# Tuning an antibody against a RelE/ParE family toxin

The target is a RelE/ParE family toxin from Bacteroidota, the toxic partner in a type II toxin-antitoxin system. The sequence used here may be one domain of the protein.

Target: MADYAFLFVPIAANEYEEAFRWYEEKSVIAADGFIVAVQEAVNAVCTHPERYRNTYKNLRELTLKKYPFNLIYYIDELNKLIIIVSIYHHKRNPRRKYTKKR

The binder is an antibody Fv with heavy and light chains.

Starting design: VH: QVQLVQSGSEVKKPGASVTVSCKASGYISRSSLIHWVRQAPGQGLEWIGWIFVSNGVTNYGQKFEDRVSMTRETSISTAYMELRSLRSDDTAVYYCLTTDYLTFTQENYWGQGTLVTVSS VL: DIQMTQSPSTLSASVGDRVTITCRASQTVSIFLAWYQQKPGKAPNILIYKASTLHNGVPARFSGGGSGTEFTLTISGLQPDDFATYYCQQYNTLQWTFGQGTKVEIK

Predicted starting complex, target first:
């Protein structure tokens, strides 16, 4: 099967780093687990890009294991590329998770 | 720690092509990109494009889109940039550099640069 | 696309001086701006990313500020090693753009 590559847009990379730092201040074990959860979610999406629910326009999302965050992405099928647009906490305003950056 | 080593300098005539190589050590992430940036003598930095190492997907600057090709050979951890139809204003030092979003260290490792001279 | 304009193009300073370099973007780049230092014959080295975050190993005398379209790099207490050319770079988009550079010369 063809593997997709992935790319975090800058705002998503910043959200990821901020969440990681927040957990790091609380517990190194929680922070390490968060990295693993993100890596597992990215791998799942890159393996089965269409498996997860289309929730807004061309955006899809899945929930991280054990963490209250969703990974939001779209598929560039021509380039076999997954564009991760947000890593979003469940308690945040839903409209903010769809803020576009291009 | 990633180290990028580029091929040696080149002297070319106008109309020719040049290929610059960039070999990486310890380079394994699915999110890793190799960027190419050039610098003409006495001038600033100019981004040329990037390639995903994992699958070879590319994104080129508009100025270079019809003259540049970026490839990689994963078995030897090497990326390549070919610039075709050379002109005298393509004389520059060409750099490769890598980035990786997932490590949060802003992995920003540059090769040593490759001087390409296009003499009329 | 997004143009990055630095000022000044050249500045002369003495060891111990405080210098400030500005970078303006033609449209917002949020906080996704990096600063690089380059010495003659060498590749650039990143100093700052996310507008104000120092890269590991960068001396504390370097600081960055700004957001949106206006950014600064400040060197407090200039050292002999700091005489170099400095570039800003936006990475808010997947197509990078650099400022034209600011050369910091010894007075």
């Amino acid at each position: 099967m063809a593997d997709y590559a992935f790319l975090f847009v800058p705002i998503a990379a910043n959200e990821y780093e901020e969440a990681f730092r927040w957990y790091e201040e609380k517990s190194v074990i929680a922070a390490d687990g968060f990295i693993v959860a993100v890596q597992e979610a990215v791998n799942a999406v890159c393996t089965h890009p269409e498996r997860y629910r289309n929730t807004y326009k061309n955006l899809r999302e899945l929930t991280l294991k054990k963490y209250p965050f969703n990974l939001i992405y779209y598929i560039d099928e021509l380039n076999k590329l997954i564009i991760i647009v947000s890593i979003y906490h469940h308690k945040r305003n839903p409209r903010r998770k769809y803020t576009k950056k291009r | 720690q990633v180290q990028l080593v580029q091929s040696g300098s080149e002297v070319k005539k106008p109309g020719a092509s040049v290929t610059v190589s960039c070999k990486a050590s310890g380079y394994i992430s699915r999110s890793s990109l190799i960027h190419w940036v050039r610098q003409a003598p006495g001038q600033g930095l100019e981004w040329i494009g990037w390639i995903f190492v994992s699958n070879g997907v590319t994104n080129y600057g508009q100025k270079f889109e019809d003259r540049v090709s970026m490839t990689r050979e994963t078995s030897i951890s090497t990326a390549y940039m070919e610039l075709r139809s050379l002109r005298s204003d393509d004389t520059a030092v060409y750099y490769c550099l890598t980035t990786d979003y997932l490590t949060f260290t802003q992995e920003n490792y540059w090769g040593q640069g490759t001087l390409v001279t296009v003499s009329s | 696309d997004i143009q990055m304009t630095q000022s000044p193009s050249t500045l002369s300073a003495s060891v111990g001086d405080r210098v400030t370099i500005t970078c303006r973007a033609s449209q917002t780049v949020s906080i996704f701006l990096a600063w690089y230092q380059q010495k003659p014959g060498k590749a650039p080295n990143i100093l700052i990313y996310k507008a104000s975050t120092l890269h590991n190993g960068v001396p504390a005398r370097f600081s960055g500020g700004g957001s949106g379209t206006e950014f600064t790099l400040t060197i407090s207490g200039l050292q002999p090693d700091d005489f170099a050319t400095y570039y800003c770079q936006q990475y808010n988009t997947l197509q990078w753009t650099f400022g034209q550079g600011t050369k910091v010369e010894i007075k």

The site centers on a target strand, Ala5 to Phe8, and the helix that follows, Pro10 to Arg21. Residues are numbered sequentially along each chain, without an antibody numbering scheme. All structures here are computed, so every binding effect is a prediction rather than a measurement. Each trial modifies the incumbent, the best design so far.

## Trial 1: heavy Phe104Gln

Versus the incumbent, heavy Phe104Gln is predicted to bind worse. The original ring, in CDR-H3, rests against Tyr16, Glu17 and Phe20 on the target helix. Polar glutamine is probably a poor partner for this largely aromatic patch, though the variant's placement is too uncertain to read new contacts.

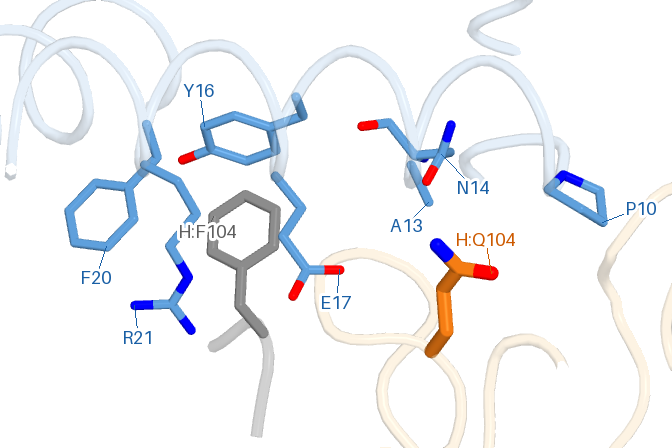
Heavy Phe104Gln, laid onto the earlier design's pose, near target Tyr16, Glu17 and Phe20, with the old side chain gray, the new one orange and target residues blue. These views use one predicted model apiece and draw its polar contacts as dashes; the text counts only contacts that most of the models share.

## Trial 2: light Tyr91Ser

Predicted binding strength for the light Tyr91Ser variant seems lower than for the incumbent. This CDR-L3 tyrosine only grazes target Pro10, and the serine variant yields no reliable complex. So little contact hardly explains the loss; perhaps the ring supports neighboring loops.

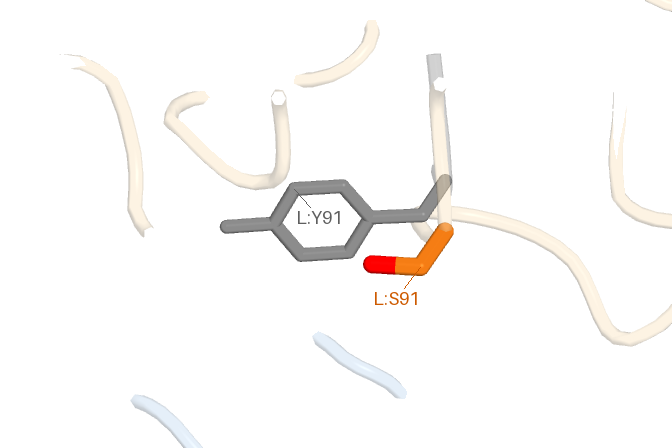
Light Tyr91Ser, with no target residue close enough to be drawn.

## Trial 3: light Lys50His

Light Lys50His is expected to weaken binding. The CDR-L2 lysine hydrogen-bonds to target Asn14 and forms a salt bridge with Glu17. Histidine is shorter and mostly neutral, so it likely cannot do both jobs, although the model cannot place this variant with confidence.

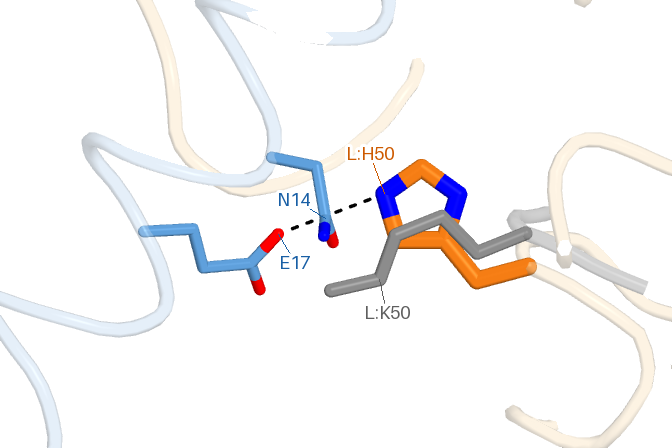
Light Lys50His beside target Asn14 and Glu17.

## Trial 4: heavy Leu102Phe and light Phe32Gly

The variant with heavy Leu102Phe and light Phe32Gly is predicted to show weaker binding than the incumbent. Heavy Leu102 nestles among target Phe6, Phe8 and Tyr16, while light Phe32, in CDR-L1, covers Pro10, Ile11 and Asn14. A ring might crowd the first spot, and glycine would leave the second bare. No trustworthy pose emerges, and neither substitution can be singled out.

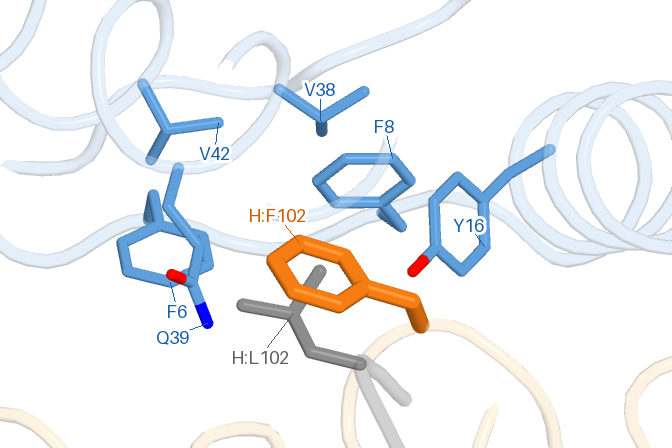
Heavy Leu102Phe near target Phe6, Phe8 and Tyr16.

## Trial 5: light Ile31Ser

The modeled effect of light Ile31Ser is to reduce binding. This CDR-L1 isoleucine has no consistent target contact, and the variant's pose is uncertain, so contacts offer no explanation. The starting design remains the incumbent.

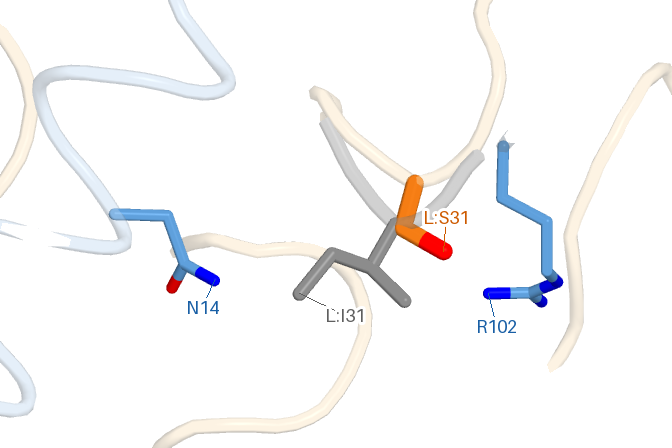
Light Ile31Ser with target Asn14 and Arg102.

## Trial 6: heavy Asn55Arg and light Ser30Asp

Versus the incumbent, heavy Asn55Arg with light Ser30Asp is predicted to bind better. In CDR-H2, the asparagine hydrogen-bonds to the backbone of target Lys80. The longer arginine instead reaches the backbone of Asp3 and lies against Ala5. Light position 30 goes from no stable contact to brushing target Ile11 and Lys100.

Elsewhere, light Leu94 picks up target Pro10, while heavy Ser31 and Phe52 lose Phe6. Arginine's reach and aspartate's charge near a lysine could both help, but their effects cannot be separated. Both carry forward.

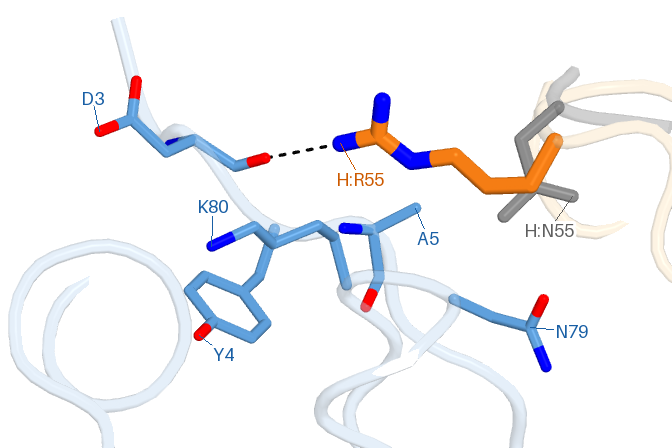
Heavy Asn55Arg, with the old binder laid onto the new pose, near target Asp3, Ala5 and Lys80.

## Trial 7: heavy Phe52Leu

Computed binding strength for the heavy Phe52Leu variant is higher than for the incumbent. The CDR-H2 phenylalanine touches target Ala5, Leu7 and Leu81, whereas leucine keeps only Leu7. However, heavy Trp50 now meets Leu7 too, and heavy Arg30 hydrogen-bonds to target Asn43, though light Leu94 loses Pro10. A smaller hydrophobic side chain may let its neighbors settle closer. Leucine is kept.

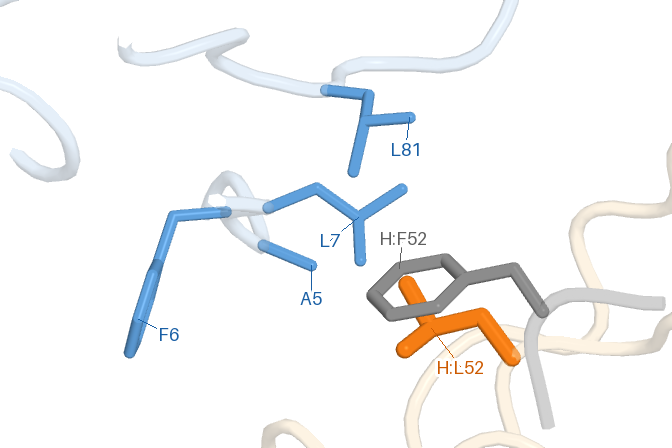
Heavy Phe52Leu beside target Ala5, Phe6, Leu7 and Leu81.

## Trial 8: heavy Leu52Phe and heavy Phe104Gly

Together, heavy Leu52Phe and Phe104Gly are expected to weaken binding sharply. The restored ring at 52 contacts target Ala5, Phe6, Leu7 and Leu81, but heavy Trp50 loses Leu7. Glycine at 104 merely skims target Tyr16 and Glu17, where phenylalanine covers those two, Phe20 and Arg21. Heavy Tyr101 gains target Ala13. Undoing the previous gain and uncovering the helix probably both contribute, and the incumbent stands.

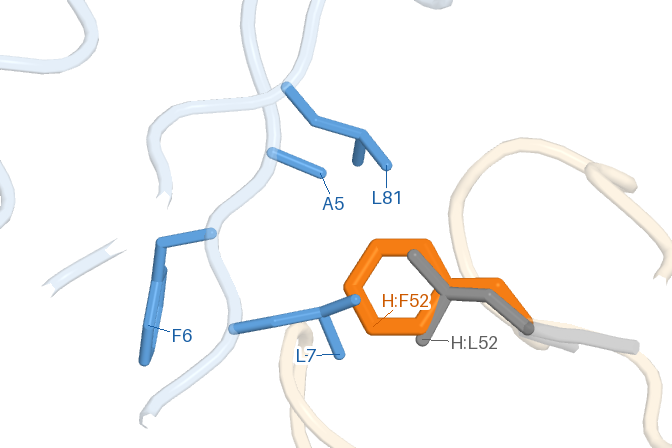
Heavy Leu52Phe beside target Ala5, Phe6, Leu7 and Leu81.

## Trial 9: heavy Ser54Asp

The heavy Ser54Asp variant is predicted to show stronger binding than the incumbent. Serine at this CDR-H2 position hardly reaches target Ala5, while aspartate sits against it. Heavy Phe104 adds target Ile35, and heavy Arg30 loses its bond to Asn43. No salt bridge to the target appears, so a closer fit may matter more than the charge. Aspartate joins the incumbent.

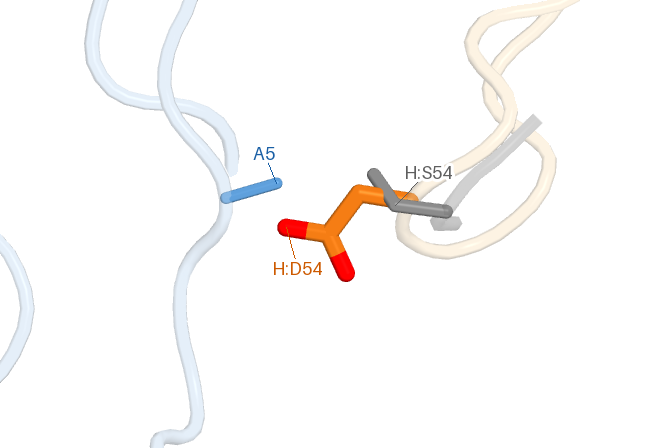
Heavy Ser54Asp next to target Ala5.

## Trial 10: heavy Gln106Gly

What heavy Gln106Gly does to modeled binding is improve it. Neither residue at this CDR-H3 position holds a contact with the target. Heavy Arg30 gains a hydrogen bond to the backbone of target Tyr4, while heavy Phe104 loses Ile35. The benefit is presumably indirect, perhaps because glycine allows a more comfortable loop shape. It carries forward.

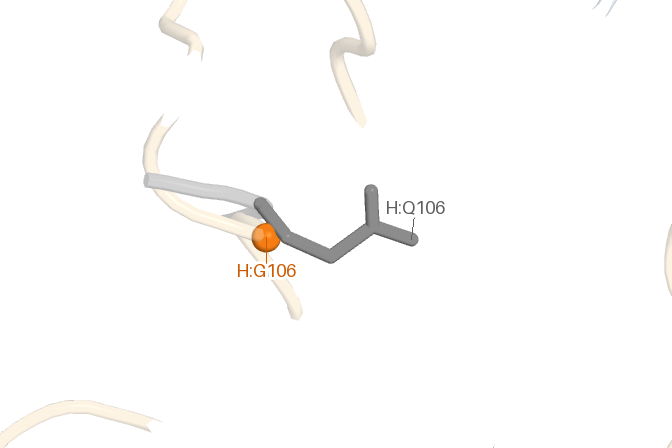
Heavy Gln106Gly, with no target residue close enough to be drawn.

## Trial 11: heavy Phe104Pro and light Tyr91Phe

Versus the incumbent, heavy Phe104Pro with light Tyr91Phe is predicted to bind far worse. Proline still contacts target Tyr16, Glu17 and Phe20. Light Tyr91 by now rests on target Pro10, but phenylalanine only brushes it, and heavy Tyr101 loses Pro10 as well. These modest shifts do not account for so large a drop. Proline may strain the loop, or the tyrosine hydroxyl may matter; this pair cannot tell us which.

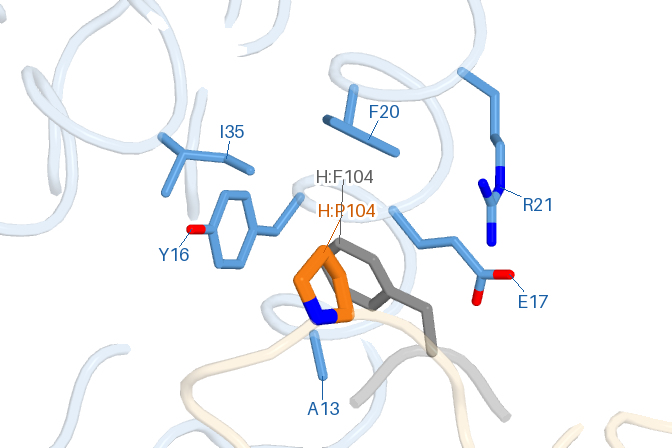
Heavy Phe104Pro near target Tyr16, Glu17 and Phe20.

## Trial 12: heavy Tyr101Pro

Predicted binding strength for the heavy Tyr101Pro variant seems about level with the incumbent. The CDR-H3 tyrosine lies against target Pro10 and Ala13, while proline makes only glancing contact with Ala13. Either the ring contributes little or proline compensates by stiffening the loop. With no clear gain, tyrosine stays.

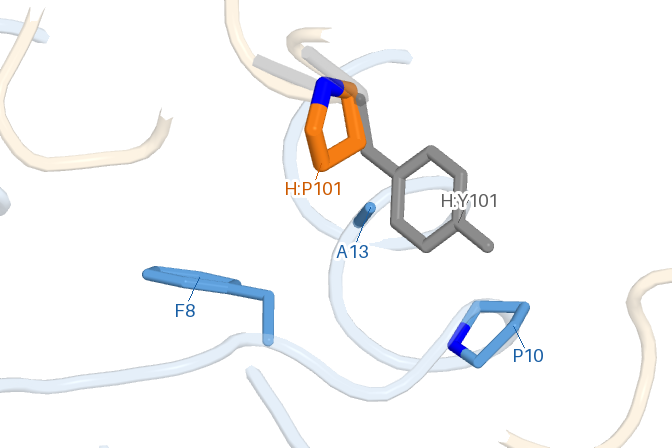
Heavy Tyr101Pro near target Phe8, Pro10 and Ala13.

## Trial 13: heavy Phe104Leu and light Phe32Asn

Heavy Phe104Leu with light Phe32Asn is expected to weaken binding greatly. Leucine keeps none of the ring's contacts with target Tyr16, Glu17 and Phe20. Light Asn32 retains target Pro10 and hydrogen-bonds to Asn14, but gives up Ile11, and light Lys50 loses its own bond to Asn14. Trading one hydrogen bond for another likely cannot repay the lost packing, though the blame cannot be divided between the substitutions.

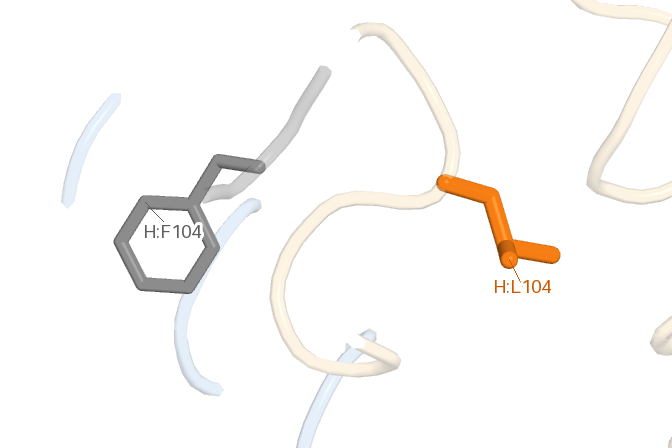
Heavy Phe104Leu, with the old binder laid onto the new pose and no target residue close enough to be drawn.

## Trial 14: light Tyr91Val

The light Tyr91Val variant is predicted to show weaker binding than the incumbent. Valine scarcely reaches target Pro10, where tyrosine sits snugly. Across the interface, heavy Arg30 loses both target Phe6 and its bond to the Tyr4 backbone. Together with the serine result, this suggests that tyrosine helps position the whole antibody.

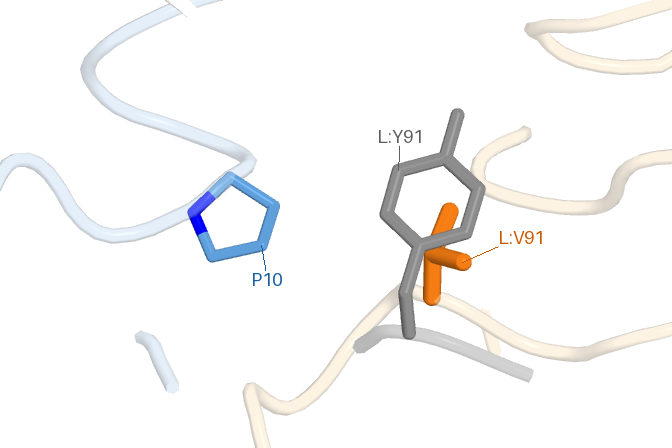
Light Tyr91Val beside target Pro10.

## Trial 15: light Thr93Ser

Light Thr93Ser does essentially nothing to computed binding. In the incumbent, this CDR-L3 threonine has no lasting target contact, and serine makes none either. Losing a methyl group here appears harmless, and threonine stays.

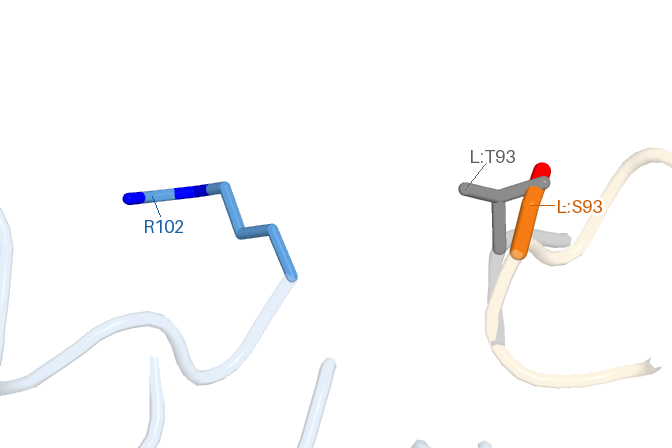
Light Thr93Ser with target Arg102.

## What this target wants

The best design comes from trial 10 and carries heavy Phe52Leu, Ser54Asp, Asn55Arg and Gln106Gly, plus light Ser30Asp. It is predicted to bind far better than the start, with a confidently modeled interface.

Final design: VH: QVQLVQSGSEVKKPGASVTVSCKASGYISRSSLIHWVRQAPGQGLEWIGWILVDRGVTNYGQKFEDRVSMTRETSISTAYMELRSLRSDDTAVYYCLTTDYLTFTGENYWGQGTLVTVSS VL: DIQMTQSPSTLSASVGDRVTITCRASQTVDIFLAWYQQKPGKAPNILIYKASTLHNGVPARFSGGGSGTEFTLTISGLQPDDFATYYCQQYNTLQWTFGQGTKVEIK

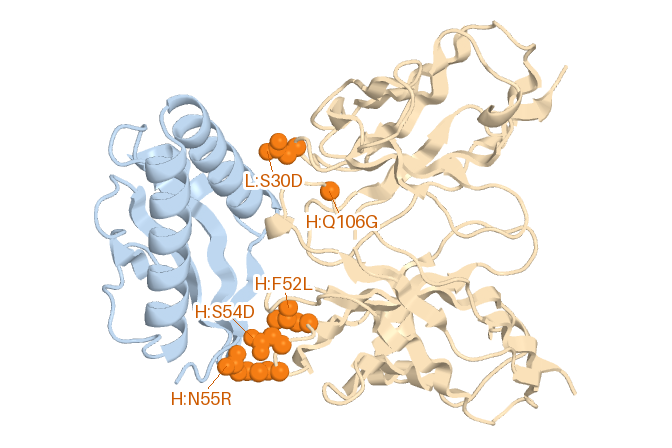
The whole final complex, with the target pale blue, the binder pale orange and side chains that differ from the start as orange spheres.

Along the target strand, the predictions favor hydrophobic cover. Heavy Leu33, Trp50 and light Leu94 surround target Leu7, while heavy Leu102 meets Phe6, Phe8 and Tyr16. Nearby, leucine is preferred to phenylalanine at heavy 52, and aspartate to serine at heavy 54. In the final model, heavy Arg30 and Arg55 hydrogen-bond to the target's N-terminal backbone, though neither is tested alone.

Along the helix, the predictions favor aromatic rings and a long positive side chain: heavy Phe104 against target Tyr16, Glu17 and Phe20, light Phe32 and Tyr91 around Pro10, and light Lys50 reaching Asn14 and Glu17. Every variant replacing one of these fares worse, although light Phe32 is only ever changed alongside another residue.

The models argue against shrinking those rings, making them polar or giving up the lysine's charge. Heavy 101 and light 93 tolerate the substitutions tried. Lack of contact, however, does not make a position free to change: the predictions favor glycine at heavy 106 and isoleucine over serine at light 31.